Interviewer: A tryptophan sits among the helices of this site, on a DUF7660 domain-containing protein from Bacillota. The binder is a nanobody, numbered sequentially along its chain.

The target sequence is MDILERAGTVESREDMVQFISHLIKDYQQNKKEWANMSLEEFLSGMESWIEDCDNMLADLEGVDWNLFATILIAGSRYE

The starting nanobody is QVQLQESGGGLVQAGGSLRLSCAASGNTYSIIIMGWYRQAPGKEREFVAAILVGGRTNYADSVKGRFTISRDNAKNTVYLQMNSLKPEDTAVYYCASGPHGYWGQGTQVTVSS

Modelled complex:
Amino acid sequence: MDILERAGTVESREDMVQFISHLIKDYQQNKKEWANMSLEEFLSGMESWIEDCDNMLADLEGVDWNLFATILIAGSRYE
Amino acid sequence: QVQLQESGGGLVQAGGSLRLSCAASGNTYSIIIMGWYRQAPGKEREFVAAILVGGRTNYADSVKGRFTISRDNAKNTVYLQMNSLKPEDTAVYYCASGPHGYWGQGTQVTVSS
């Protein structure tokens, strides 16, 4: 299961722990898919994605584990 | 770059259903969120629905309970199931990949009474 598909399964604290473990392995094994490889780039990817998505997220009622997993994916890949 | 290809539009009677599809190809970084917008004649484009790669969804109030967005990450395809269609749903429906502003060419949905 690729890391993008795994993000869809994250609904709990325990799921997030497992997801982060897989994200670490994804970094180690799929570096070509990581647009953002430094800590600064990763944090910037998260920031930019959250800021840029307001049109599609305007009515979301808060943060849940699923959204958090999605933001971590953006950290790794969103430029 | 991302290319988006819509399909499934057409003519349907009020109360009917249609299923739209949007296939994405190209750089997968742009498919973290995908959605649908629509534009009716004489109106501004409006948000319909969006789905995150993680599966969380958001809907415009006007379609809640009638439309369902889903995605198949393996195929990079997003679906919009439109039920209980009304003449007011008549519009060109555009697939969008957020937030980079990639858009499909649009597919016409016409709901007659």

What surrounds that tryptophan?

Designer: Target Trp49 meets binder Ile32 and Ile33 from CDR1 and Pro99 from CDR3, while CDR2 reaches target Asn66, Leu67 and Thr70. Every structure and binding outcome here is a computed prediction, not a measurement. Each candidate is compared with the parent, the best design so far.

Interviewer: Take L52T+G54V in CDR2. Leu52 rests against target Leu67 and Thr70, and the Gly54 backbone hydrogen-bonds to target Asn66. What happens?

Designer: The modelled interaction gets weaker, and no reliable pose emerges. Threonine may cover that nonpolar patch less well, or valine may strain the loop.

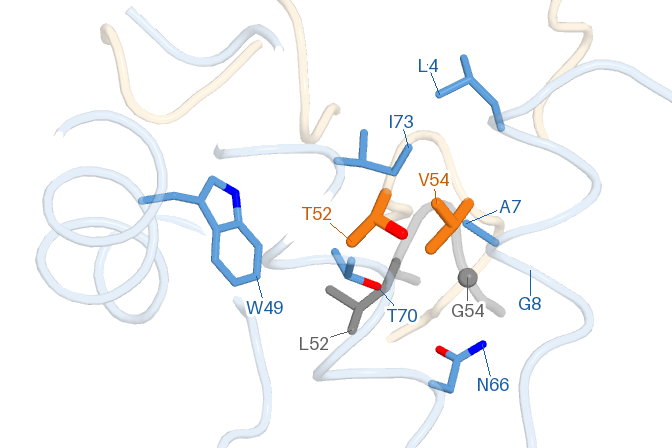
L52T+G54V near target Asn66 and Thr70, with old side chains gray, new ones orange and target residues blue. Each close-up shows one of several predicted models, with close polar atoms joined by dashes; the text counts only contacts that most of the models share.

Interviewer: What about Y29T+G54M+G55L? Tyr29 contacts target Glu33 and Arg77, while both glycines lie by target Asn66.

Designer: The predicted effect is negative. The binder's placement is uncertain, so I can only suggest that losing an aromatic ring or loop flexibility is costly.

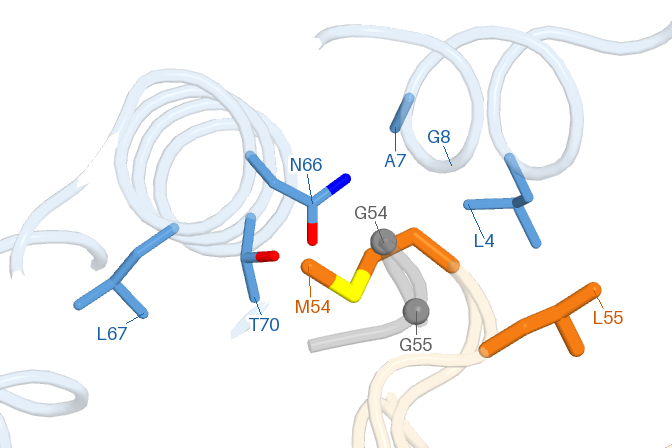
G54M+G55L near target Asn66, Leu67 and Thr70.

Interviewer: Y29W+I32V+I33M is all in CDR1. Besides Tyr29, it replaces Ile32, against target Trp49, Ile73 and Ala74, and Ile33, against target Trp49, Met56 and Leu57.

Designer: Predicted affinity is about unchanged. Trp29 reaches target Trp49, Ala74, Arg77 and Tyr78, but Val32 only grazes the surface, and Met33 meets target Cys53 and Leu57. The larger ring may compensate for what its neighbors give up.

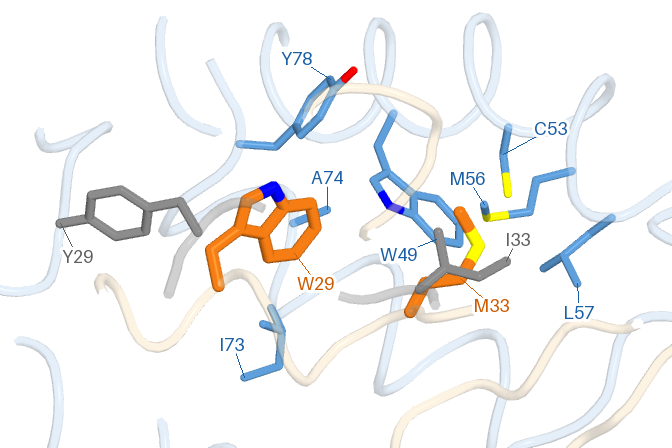
Y29W+I33M near target Trp49, Leu57 and Tyr78.

Interviewer: And I33F+V53T+H100G? Ile33 lies by target Trp49, Val53 touches target Leu4 and Thr70, and His100 leans on target Tyr78.

Designer: That is a predicted loss, without a dependable pose. Phenylalanine might crowd the tryptophan, but the other substitutions could equally be responsible.

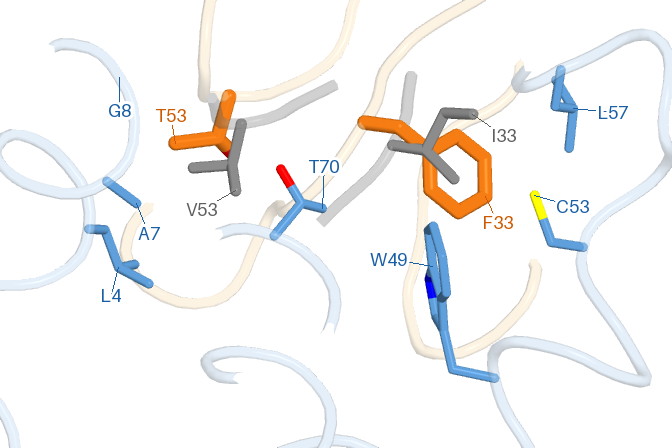
I33F+V53T near target Trp49, Leu4 and Thr70.

Interviewer: I32V+V53L shortens the side chain beside target Trp49 and lengthens the one beside target Leu4 and Thr70.

Designer: The modelled interaction holds roughly steady. Val32 touches target Trp49 and Thr70, and Leu53 keeps target Leu4. Both positions seem to tolerate modest changes in aliphatic shape.

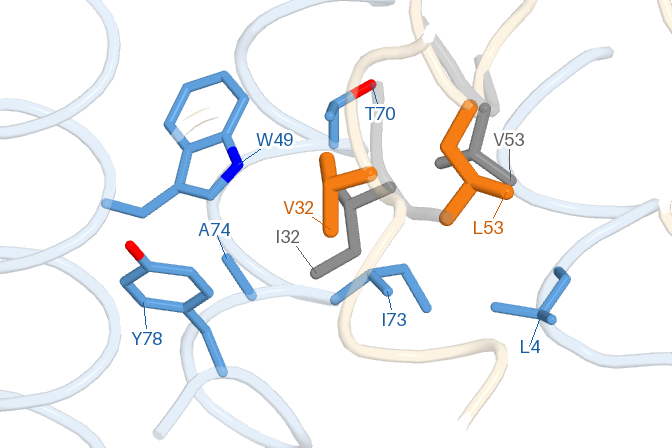
I32V+V53L near target Leu4, Trp49 and Thr70.

Interviewer: How does M34R+G54M+P99Y fare? Met34 brushes target Met56, Gly54 bonds to target Asn66, and Pro99 nestles among target Trp49, Asp52, Cys53 and Tyr78.

Designer: The predicted effect is about neutral. Arg34 stays marginal, Met54 meets target Gly8, and Tyr99 retains only target Tyr78. Binder framework residues Tyr37 and Phe47 gain contact with target Asn55, perhaps offsetting the losses. So position 54 can accept a larger residue.

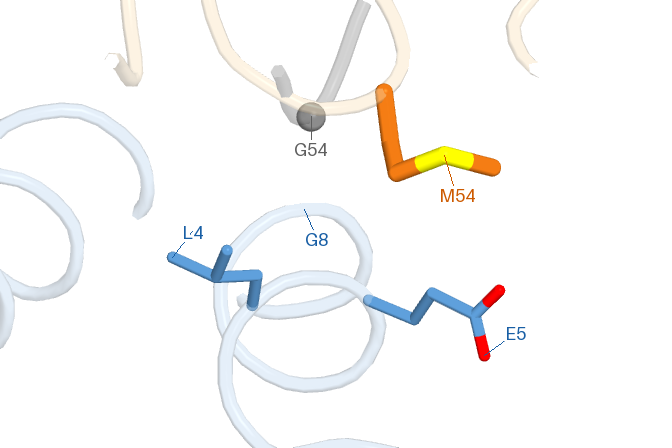
G54M near target Leu4, Glu5 and Gly8, with the old binder laid onto the new pose.

Interviewer: Consider I32L+A50F+R56Q. Ile32 adjoins target Trp49, and Ala50 skims target Met56. Arg56 touches target Leu60, bonds to the target's Gly62 backbone and forms a salt bridge with its Asp64.

Designer: Little change in affinity is expected. Leu32 adds target Thr70, Phe50 covers target Met56 and Leu60, and Gln56 hydrogen-bonds to target Asp64. Extra nonpolar contact may balance the missing salt bridge. The parent stays.

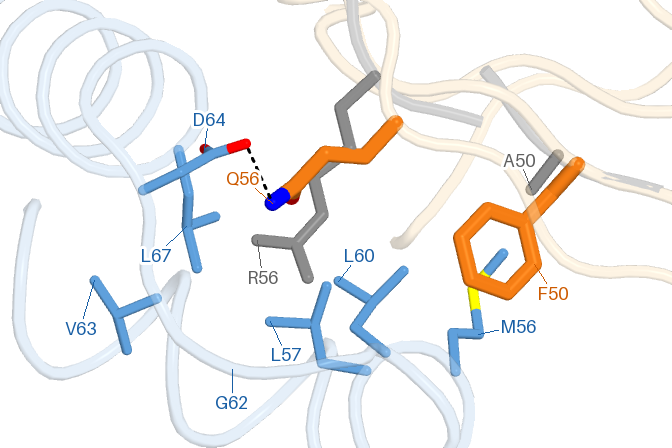
A50F+R56Q near target Met56, Leu60 and Asp64.

Interviewer: What of V53S+N58M? Val53 sits against target Leu4 and Thr70, and Asn58 against target Leu60.

Designer: The modelled interaction gets much weaker, with no trustworthy pose. Serine and threonine at 53 both accompany losses while leucine is tolerated, suggesting a nonpolar preference, though Met58 may contribute.

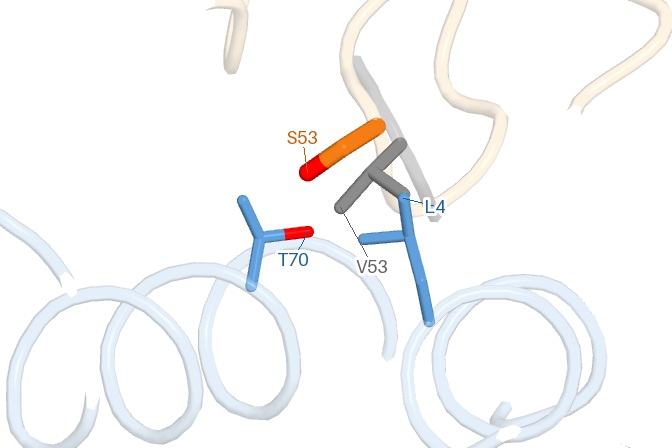
V53S near target Leu4 and Thr70.

Interviewer: A50S+G54K+N58D changes the CDR2 residues beside target Met56, Asn66 and Leu60, respectively.

Designer: It is expected to reduce affinity sharply, and the pose is unresolved. Lysine might bring charge into nonpolar surroundings, and aspartate might be repelled by this acidic target.

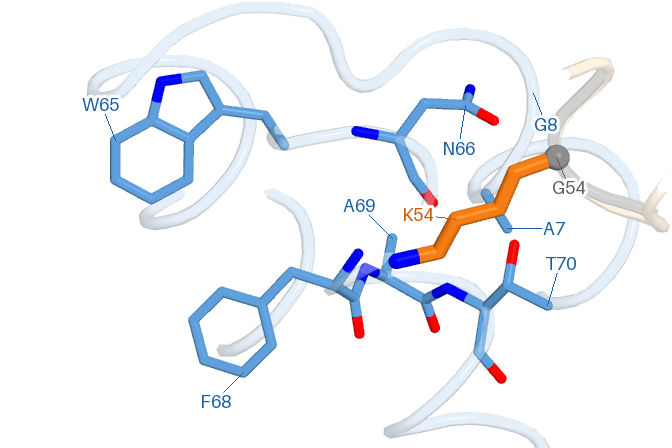
G54K near target Asn66, Ala69 and Thr70, with the variant laid onto the earlier design's pose.

Interviewer: And G54L+H100N? Gly54 offers its backbone to target Asn66, and His100 lies against target Tyr78.

Designer: A large predicted gain makes this the new parent. Leu54 keeps the backbone bond and reaches target Phe19 and Ala69, while Asn100 hydrogen-bonds to target Tyr78. The binder's Tyr29 backbone also bonds to target Arg77. Leucine plausibly fills hydrophobic space that glycine leaves empty, although neither substitution is tested alone.

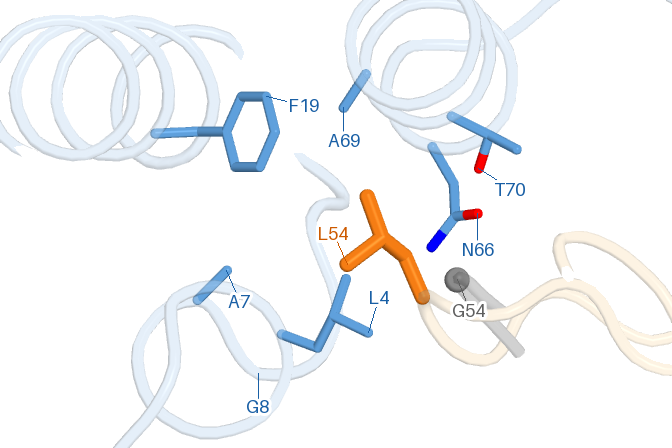
G54L near target Phe19, Asn66 and Ala69.

Interviewer: From that parent comes I32L+L52A+L54G. Ile32 now touches target Trp49, Ala74 and Tyr78, Leu52 touches target Trp49, Leu67 and Thr70, and Leu54 touches target Phe19 and Ala69.

Designer: The predicted effect is strongly negative. Leu32 still meets target Trp49, but Ala52 hardly reaches the surface, and Gly54 keeps only its backbone bond. Removing both CDR2 leucines probably strips away hydrophobic contact that the retained Asn100 cannot replace.

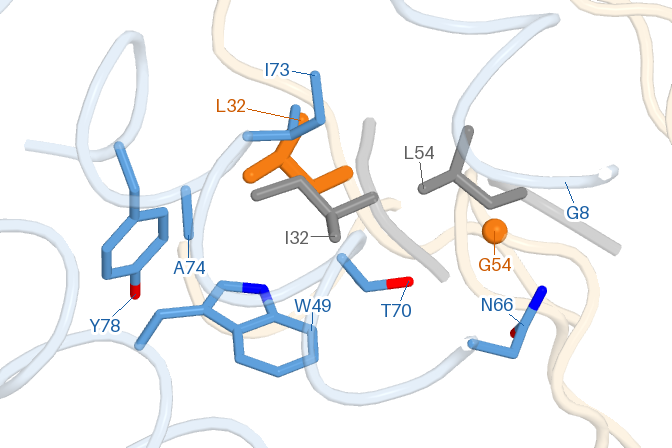
I32L+L54G near target Trp49, Asn66 and Ile73.

Interviewer: What does Y29F+G35D do? Tyr29 lies against target Arg77 and bonds to it through the backbone, while Gly35 has no consistent target contact.

Designer: It brings a large predicted loss and no credible pose. The contacts don't explain it, since phenylalanine retains the ring and backbone. Aspartate may disturb the nanobody where glycine needs little room.

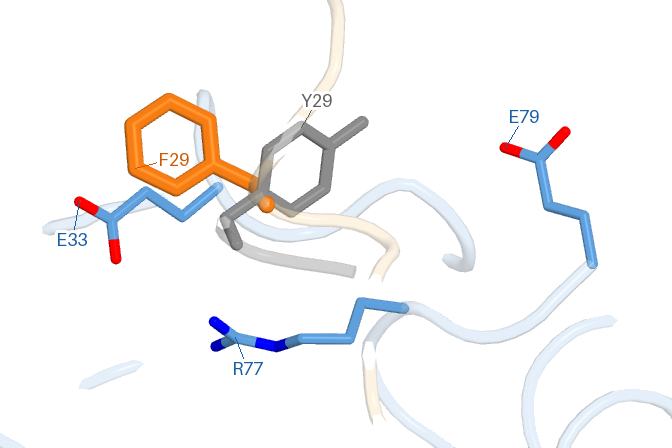
Y29F near target Glu33, Arg77 and Glu79.

Interviewer: Take L54G+N58K+N100H. Leu54 contacts target Phe19 and Ala69, Asn58 now bonds to the target's Asp59 backbone, and Asn100 bonds to target Tyr78.

Designer: The modelled interaction becomes far weaker. Gly54 bonds to target Asn66 and Thr70, Lys58 touches target Ala58, and His100 meets target Tyr78 without a hydrogen bond. Undoing both earlier substitutions probably explains much of this, though lysine may add to it.

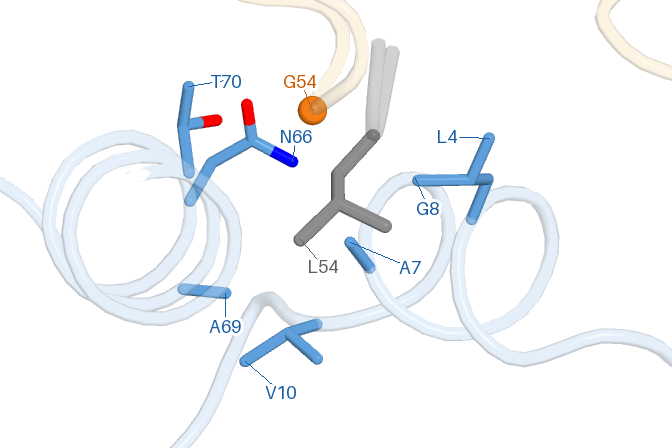
L54G near target Asn66, Ala69 and Thr70.

Interviewer: How about S30N+I32L+G98E? Ser30 has no regular partner, Ile32 lies against target Trp49, Ala74 and Tyr78, and Gly98 in CDR3 just brushes target Met56.

Designer: This is expected to enhance affinity, and it becomes the parent. Asn30 touches target Arg77, and Leu32 meets target Trp49, Ile73 and Ala74. Glu98 lies along the target loop from Cys53 to Met56, hydrogen-bonding to the Asp54, Asn55 and Met56 backbone and to the Asn55 side chain. A carboxylate suits backbone NH groups, which could explain its fit on an acidic target, but the credit remains shared.

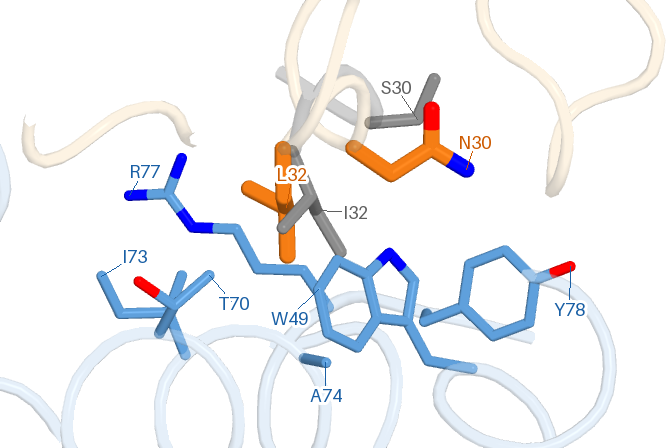
S30N+I32L near target Trp49, Ile73 and Arg77.

Interviewer: Then L32P+P99M? Both old residues contact target Trp49. Leu32 also meets target Ile73 and Ala74, and the Pro99 backbone bonds to target Tyr78.

Designer: Predicted affinity falls steeply, and the pose is uncertain. Proline at 32 removes a backbone NH and may distort CDR1. Tyrosine at 99 is tolerated in an earlier combination, so losing that proline need not be the cause.

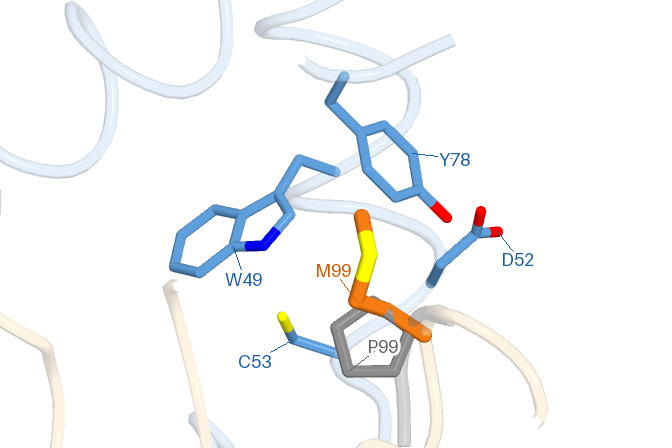
P99M near target Trp49, Cys53 and Tyr78, with the variant laid onto the earlier design's pose.

Interviewer: And L54V+A96S+N100T? In this parent, Leu54 contacts target Val10, Ala69 and Ile73, while Ala96 and Asn100 only graze target Met56 and Tyr78, respectively.

Designer: The predicted effect is markedly negative, with no convincing pose. Both candidates carrying Val54 lose, so its shorter side chain, branched near the backbone, may fit poorly, though it never appears alone.

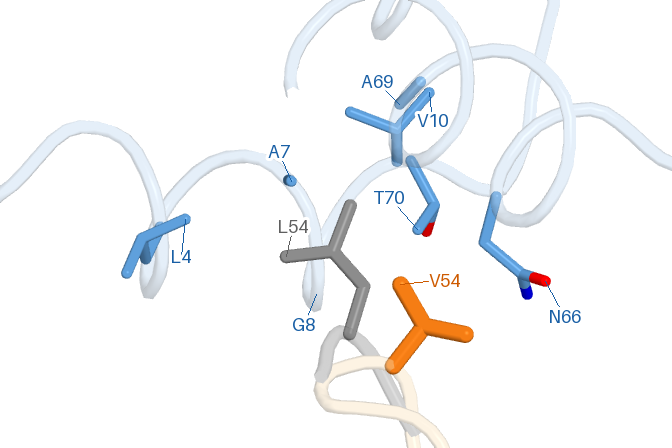
L54V near target Val10, Asn66 and Ala69.

Interviewer: Which design comes out best overall?

Designer: The one carrying S30N+I32L+G54L+G98E+H100N. Its modelled interaction is far stronger than the starting design's, and its interface is confidently predicted.

Its sequence is QVQLQESGGGLVQAGGSLRLSCAASGNTYNILIMGWYRQAPGKEREFVAAILVLGRTNYADSVKGRFTISRDNAKNTVYLQMNSLKPEDTAVYYCASEPNGYWGQGTQVTVSS

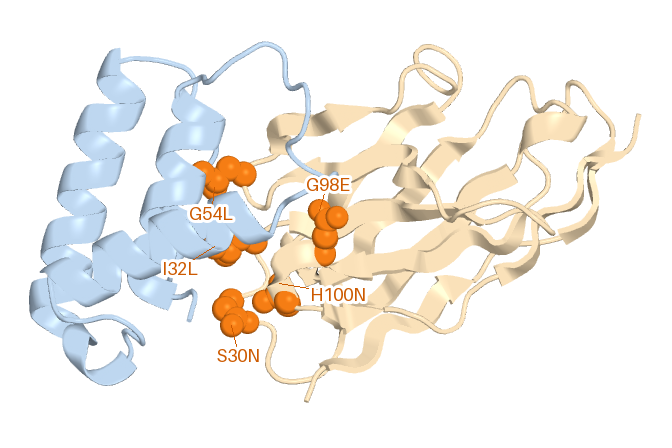
The whole final complex, with the target pale blue, the binder pale orange and side chains that differ from the start as orange spheres.

Interviewer: So what does this target want from a binder?

Designer: The predictions favor a hydrophobic center with hydrogen bonds around it. Binder Leu32, Ile33 and Pro99 surround target Trp49. In CDR2, Leu52 covers target Leu67 and Thr70, an aliphatic residue at 53 meets target Leu4, and Leu54 reaches target Val10, Ala69 and Ile73 while its backbone bonds to target Asn66.

At the edges, they favor an aromatic residue at 29 beside target Arg77, Arg56 or perhaps glutamine facing target Asp64, and Asn58 and Glu98 bonding to target loop backbone. Framework Tyr37 and Phe47 lie against target Asn55 and Met56.

They disfavor shrinking 52, polar residues at 53, glycine, valine or lysine at 54, replacing Asn58, proline at 32 and aspartate at 35. Each of those warnings is an inference from substitutions made in combination.